Target: a bacterial NADH:flavin oxidoreductase of the Old Yellow Enzyme family.

Target sequence: MQANLGQTTVAPSAVVLDMGSLSKLFPQPKALDEREIAALIQRFARTAALAEQAGFSGVQVHAAHGYLLSQFLSPLTNQRQDRWGGSLENRARLLLEVVKAVREVVSPAFSVAVKLNSADFQRGGFEPADAHQVVLWLNELPVDLVELSGGSYEAPAMQGDARDGRTWPW

Starting minibinder: RRLYLVETDPDDPDRITRAYRVDDDGRPEPDPVPIWERDDLGTVYALTDGGTVFLTLDDDDDADLAAIRRHRQ

Predicted starting complex, target first:
């Protein structure tokens, strides 16, 4: 049940979005501790294995659009000072560990994909250079597909050479 | 195994419409791959034939499991 009373939204940090009167609709999330992070990684893997058994072609790990993994990636929402926050490497750690755990439990023929923001489009947030580095790290893992989300790659040259990388920000 | 950068149908985000090989510098190669069957693209299935079905995974375990149950029916 998604709307039951008392259900706690989780996040990397207990950061409250100030929406004025709307703040009552967005309760303060609980910062995940390390045991909860480990359990979350195994939940992603278990769900991926179940999807394979049900006949899905693959899974896409959602690390975009403010979903939990994208909250870990963004320095705006991830204010942790442990190995899960701070540097980009630390902020990306959860995503990379999830991908590794999923890959380990599904067959090589099953596709593993990631959906990743190209940027936060806010000063001080996840930037195109960060997304590029995450893609470089994914490129070293047995991940099949990456989908970039965001507007910076959506303006390819109508008359120019599309090989200039206009469909992605780097 | 190779990483591919994919584009999806804006009206159907589970449907991949285009894919590019990603080079060693993390950049998509300029020409999209011709995606019509599962072949030497590693574990990438036929990306554009409408038979590829992906489950999006997030932290909402109940919604993910419900989608799996519906798919099995």

All structures and binding effects here are computed estimates that still need testing at the bench.

## Candidate 1

Y20->W and V53->P: predicted binding improves over the starting design. On the binder's second strand, Y20 only grazes target W168, whereas the larger indole rests against it. In a binder loop, P53 keeps the main-chain pairing with target S57. In this model, valine's contact with target F56 and its additional hydrogen bond to S57 pass to neighbouring binder T52. Aromatic packing or a stiffer loop could account for the gain. Both edits enter the template, the design on which further edits are made.

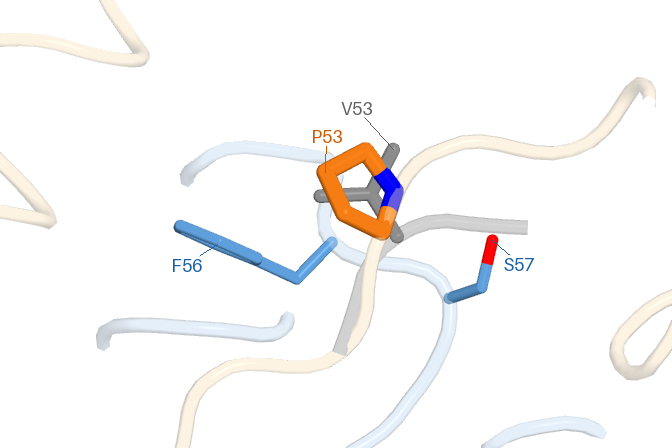
V53->P beside target F56 and S57, with the old side chain gray, the new one orange and target residues blue. Only one of the repeated predictions is pictured each time, with dashes for its possible hydrogen bonds; a bond that most other predictions lack is treated as absent in the text.

## Candidate 2

The binder receives R38->I and H71->F, and the predicted outcome is an improvement. R38, in the binder's first helix, has no lasting partner on the target, but isoleucine reaches target L145. In the second helix, F71 retains histidine's contacts with target A54 and F56 and also covers G55. Each edit presents a nonpolar side chain to a nonpolar surface, a plausible source of the benefit, though their shares are unknown. Both join the template.

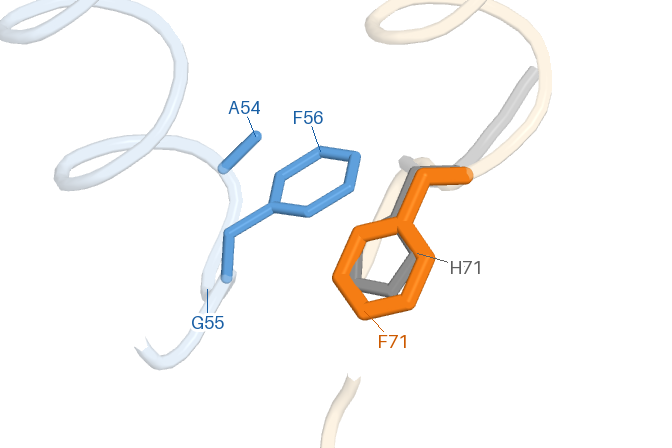
H71->F with target A54, G55 and F56.

## Candidate 3

T8->E with D24->I seems to hurt predicted binding badly. On the binder's first strand, T8 lies against target E147 and hydrogen-bonds to it. Glutamate finds a salt bridge with target K115 and a hydrogen bond with S149, but brings its negative charge near E147. That repulsion may outweigh the new contacts, including those of binder I24 with target L136 and N139. Neither edit is kept.

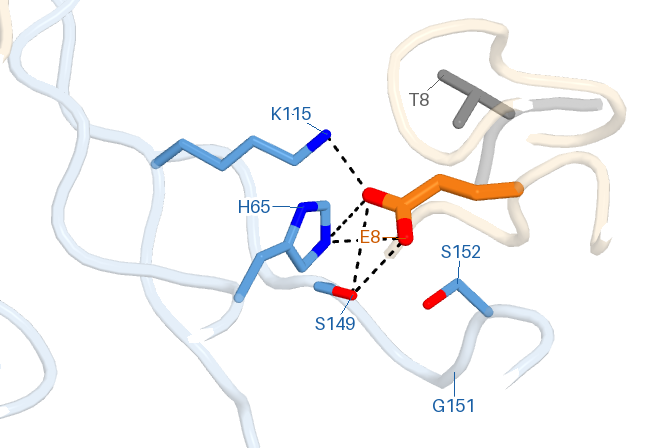
T8->E near target H65, K115, S149, G151 and S152, with the old binder overlaid on the new pose.

## Candidate 4

Swapping in L5->A, T8->S and W20->Y is expected to leave a much weaker binder. Binder L5 nestles among target V135, V146, L148 and W170, a hydrophobic group that alanine appears too short to reach. Serine keeps a hydroxyl at position 8 yet loses hold of target E147, and tyrosine at 20 gives up target W168. With every edited site disengaged, the blame cannot be divided. The template stands.

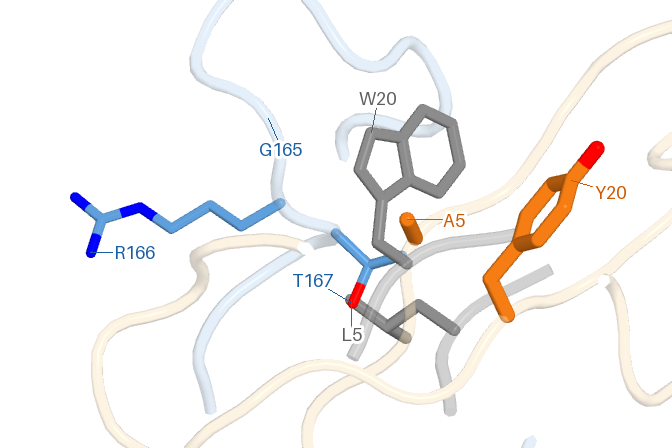
L5->A and W20->Y with target G165, R166 and T167, the old binder superimposed on the new pose.

## Candidate 5

V22->S plus D64->S yields a binder modelled to grip less firmly than the template. Both sites are peripheral: binder V22 brushes target V135 and N139, S22 brushes only N139, and position 64 skims target T47 either way. Farther off, binder R1 loses its hydrogen bond to the backbone of target P108 and its contact with P142. The local contacts explain little, so the effect may be indirect. The edits are dropped.

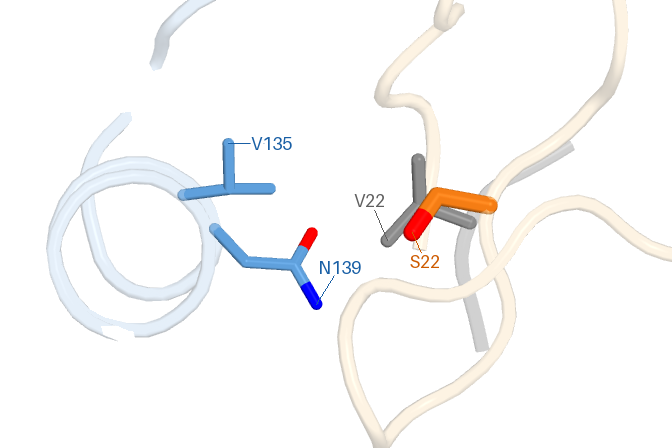
V22->S beside target V135 and N139.

## Candidate 6

R2->V, Y4->W and R27->H: computed binding deteriorates sharply. Binder W4 preserves tyrosine's main-chain hydrogen bonds to target D144 and V146 and its contact with L145. Position 2 stays marginal, H27 draws back from target H132, and binder R1 loses its bond to target P108. These modest shifts do not readily explain so large a drop. The template is unchanged.

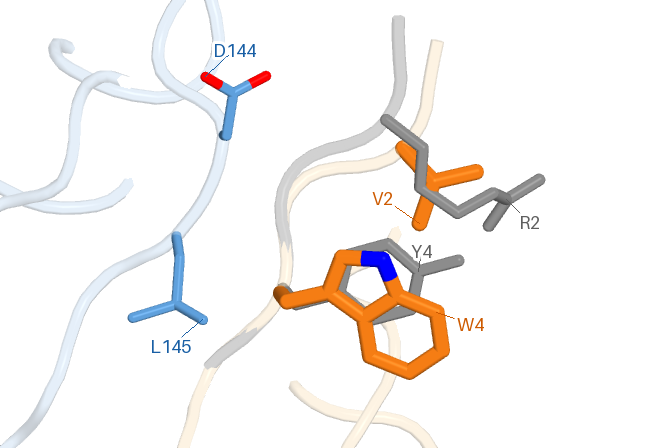
Y4->W and R2->V with target D144 and L145.

## Candidate 7

The edits are L57->M and D62->S, and the prediction is essentially no change. On the binder's third strand, L57 sits among target F44, T47, A48, V59 and V61 while its backbone pairs with Q60 and H62. Methionine reproduces all of this except the V61 contact, suggesting that the site accepts another hydrophobic chain of similar size. Binder position 62 stays clear of the target. Neither edit is adopted.

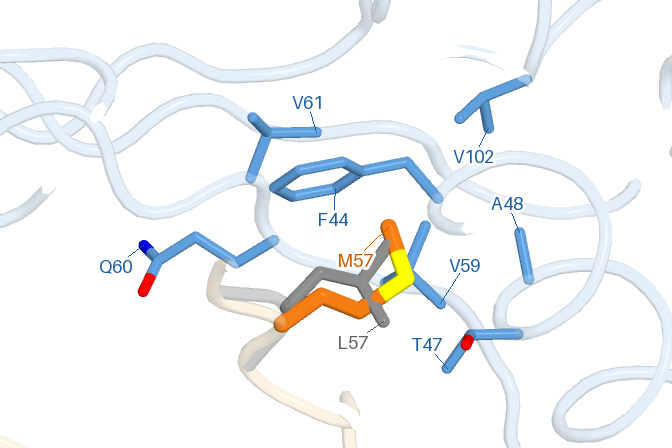
L57->M among target F44, T47, A48, V59, Q60, V61 and V102.

## Candidate 8

D25->M with D62->M appears to harm modelled binding. Binder position 25 hydrogen-bonds to target H132 through its backbone, which methionine does too, and position 62 still has no partner. New contacts form with target Y153, while binder D59 loses its bond to target R43. Replacing charged residues with greasy ones that find nothing on the target to cover may be the cost. The template stays.

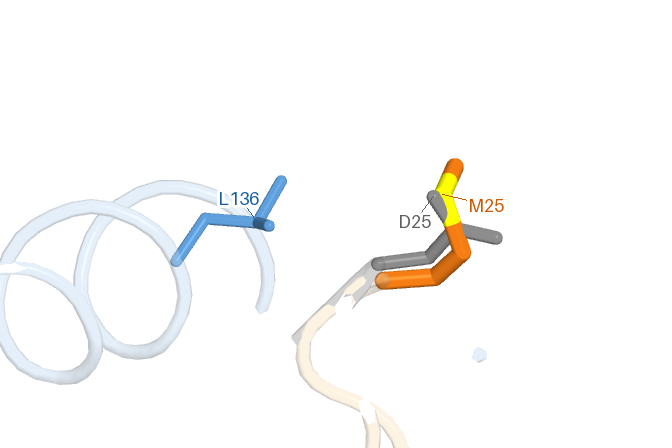
D25->M near target L136.

## Candidate 9

Introducing V6->F and F54->V leaves a weaker binder in the prediction. On the binder's first strand, F6 spreads across target L145, V146 and E147, keeping the backbone bond to V146 but not the one to L148. Binder V54 still meets target G58 and V59 and adds Q60. Nearby, binder T8 and L57 lose packing against target E147 and V61, respectively. The redistributed bulk may unsettle those neighbours, but either edit could be responsible. Both are discarded.

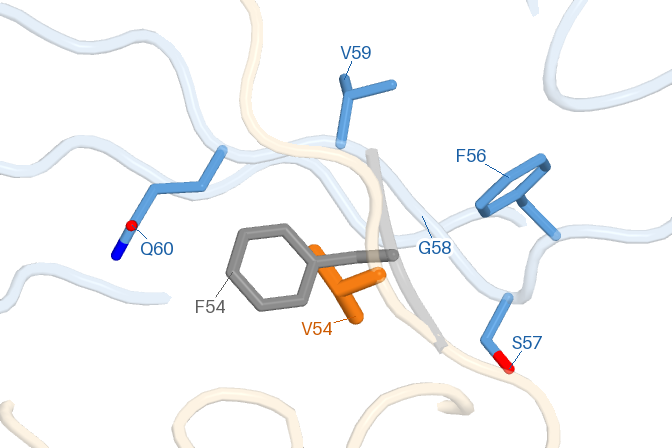
F54->V alongside target F56, S57, G58, V59 and Q60.

## Candidate 10

R27->H plus T52->R gives a binder predicted to hold about as firmly as the template. Binder H27 touches target H132, as arginine does, and also W170. R52 keeps threonine's backbone bond and contact with target S57 but leaves F56. Since R27->H is tolerated here, the drop in candidate 6 more likely involves the other edits or their combination. Nothing is carried forward.

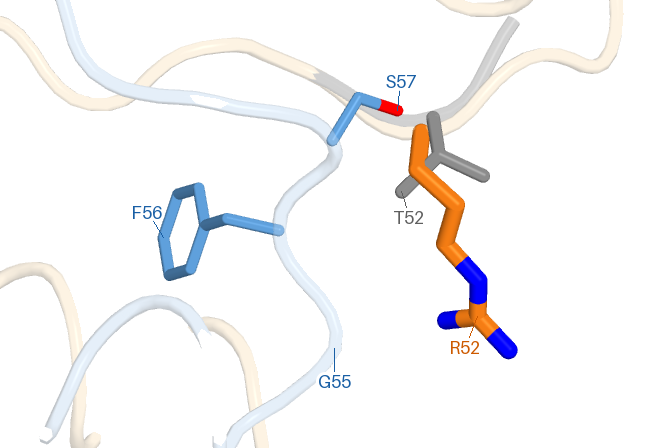
T52->R with target G55, F56 and S57.

## Candidate 11

D23->G and D59->G: predicted binding holds roughly steady. These binder loop residues bond to target N139 and R43, respectively, through the main chain, and glycine preserves both links. The contact between binder D59 and target L68 disappears without an evident net penalty. Neither carboxylate seems essential, and the template remains as it is.

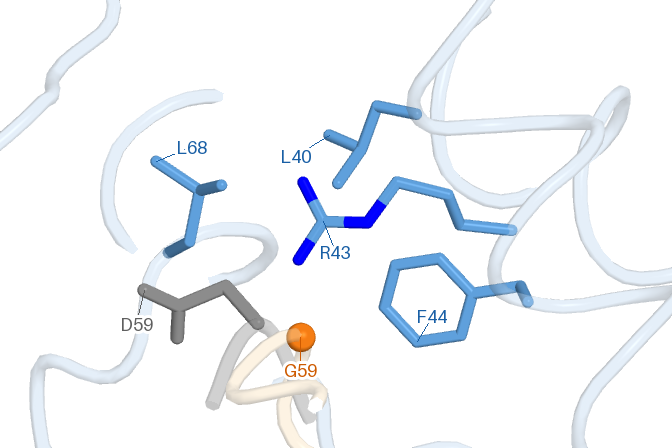
D59->G near target L40, R43, F44 and L68.

## Candidate 12

The binder takes D23->E and D25->E, and the computed outcome is a decline. Charge is conserved, yet the loop's backbone bonds to target N139 and H132 both vanish, leaving binder E25 only skimming target T167. Fresh packing, such as binder V22 against target N139, does not compensate. The longer side chains may favor a different loop shape or placement. Both edits are set aside.

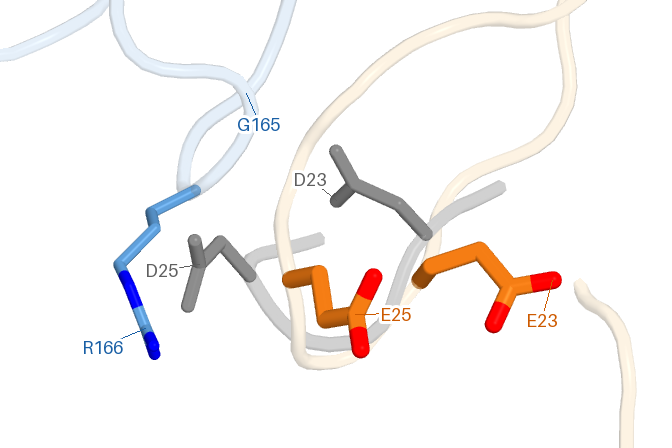
D25->E and D23->E with target G165 and R166, the old binder overlaid on the new pose.

## Candidate 13

R1->E, E7->A and D58->Y together look very damaging to predicted binding. Binder R1, although close to the positive target R103, forms a salt bridge with target D144, bonds to the P108 backbone and leans on P142. Glutamate does none of this, plausibly because D144 repels it. Binder A7 loses target W168, and binder T8 lets go of target E147. Y58 adds target H62 to the existing Y67 contact, without rescuing the set. The template is retained.

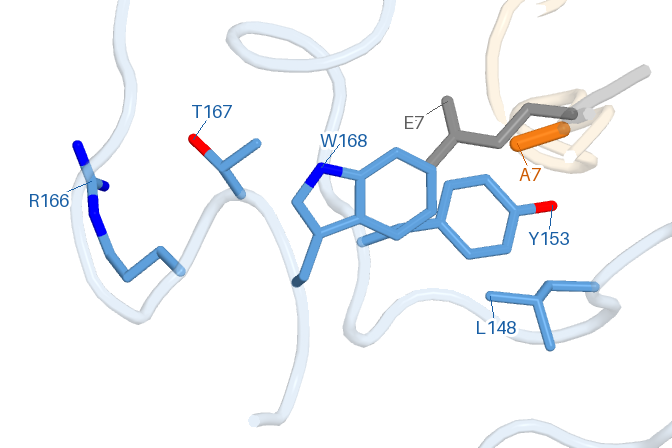
E7->A with target L148, Y153, R166, T167 and W168.

## Candidate 14

Swapping in G26->D and D60->N is predicted to leave a far weaker binder. Binder G26 lies in light contact with target H132, V135, L136, N139 and W170. Aspartate stays near only N139, and adjacent binder D25 loses its backbone bond to H132. Position 60 has no stable target contact in either form, so the likelier cause is a loop that needs glycine's small size or flexibility, though this is not tested alone. Neither edit is kept.

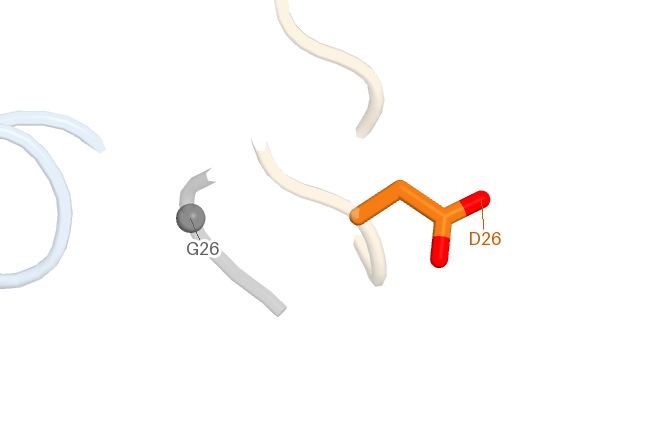
G26->D with the old binder superimposed on the new pose and no target residue near enough to draw.

## Candidate 15

W36->F plus P53->T yields a binder expected to grip less firmly. Neither aromatic at binder position 36 engages the target consistently. T53 retains contact with target F56 and main-chain pairing with S57, but lacks a further backbone bond to S57 that proline makes in the current template. Lost loop rigidity or altered packing inside the binder could contribute; the contacts do not settle it. The template stands.

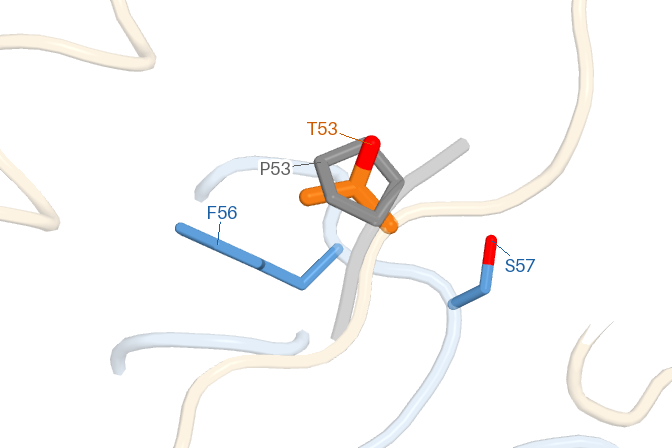
P53->T beside target F56 and S57.

## Candidate 16

V6->I, D58->S and D64->N: predicted binding improves over the template. Binder I6 adds target L145 to valine's contact with E147. Like F6, it keeps the backbone bond to target V146 and loses the one to L148, so that loss alone is unlikely to explain candidate 9. Isoleucine may fit better because it extends valine modestly while keeping the branched shape that suits strands.

Binder S58 still touches target Y67, and N64 settles against target T47, which aspartate only brushes. Binder L55 and D59 gain contacts with target V59 and F44, respectively, while L57 loses target A48. The credit belongs to the set, and all three edits are kept.

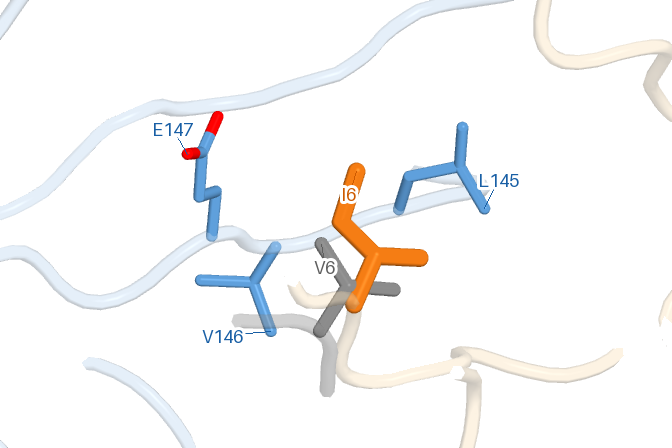
V6->I against target L145, V146 and E147.

## Final design

Candidate 16 is the best overall, carrying V6->I, Y20->W, R38->I, V53->P, D58->S, D64->N and H71->F. Its predicted binding is far better than that of the starting design, and its interface is modelled with confidence.

Final sequence: RRLYLIETDPDDPDRITRAWRVDDDGRPEPDPVPIWEIDDLGTVYALTDGGTPFLTLSDDDDANLAAIRRFRQ

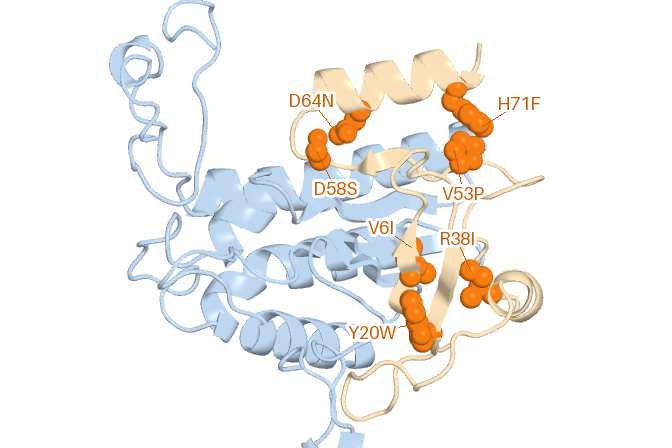
The final complex, with the target pale blue, the binder pale orange and side chains that differ from the start as orange spheres.

## What the predictions favor

The favored binder pairs its backbone with two stretches of the target. Binder Y4 and I6 bond along target D144 to V146, while binder P53, L55 and L57 bond along target S57 to H62. Hydrophobic side chains flank both pairings: binder L3, L5 and I6 on one, and F54, L55 and L57 on the other, with methionine tolerated at 57. In the binder's second helix, nonpolar I68 and F71 cover the target patch from L50 to F56, and neutral N64 meets target T47. Binder W20 and I38 arrive in improved candidates, but their target contacts do not persist in the final model, so their roles are less certain.

At the polar sites, the predictions favor binder arginine at 1 facing target D144, threonine at 8 facing target E147, and glycine at 26 in the loop whose backbone meets target H132, N139 and W170.

Because the edits come in groups, the cautions are inferences. The predictions argue against acidic residues at binder positions 1, 8 and 26, trimming L5, enlarging position 6 while shrinking 54, lengthening the loop aspartates at 23 and 25 together, and adding hydrophobic side chains where the target offers them no surface to rest on.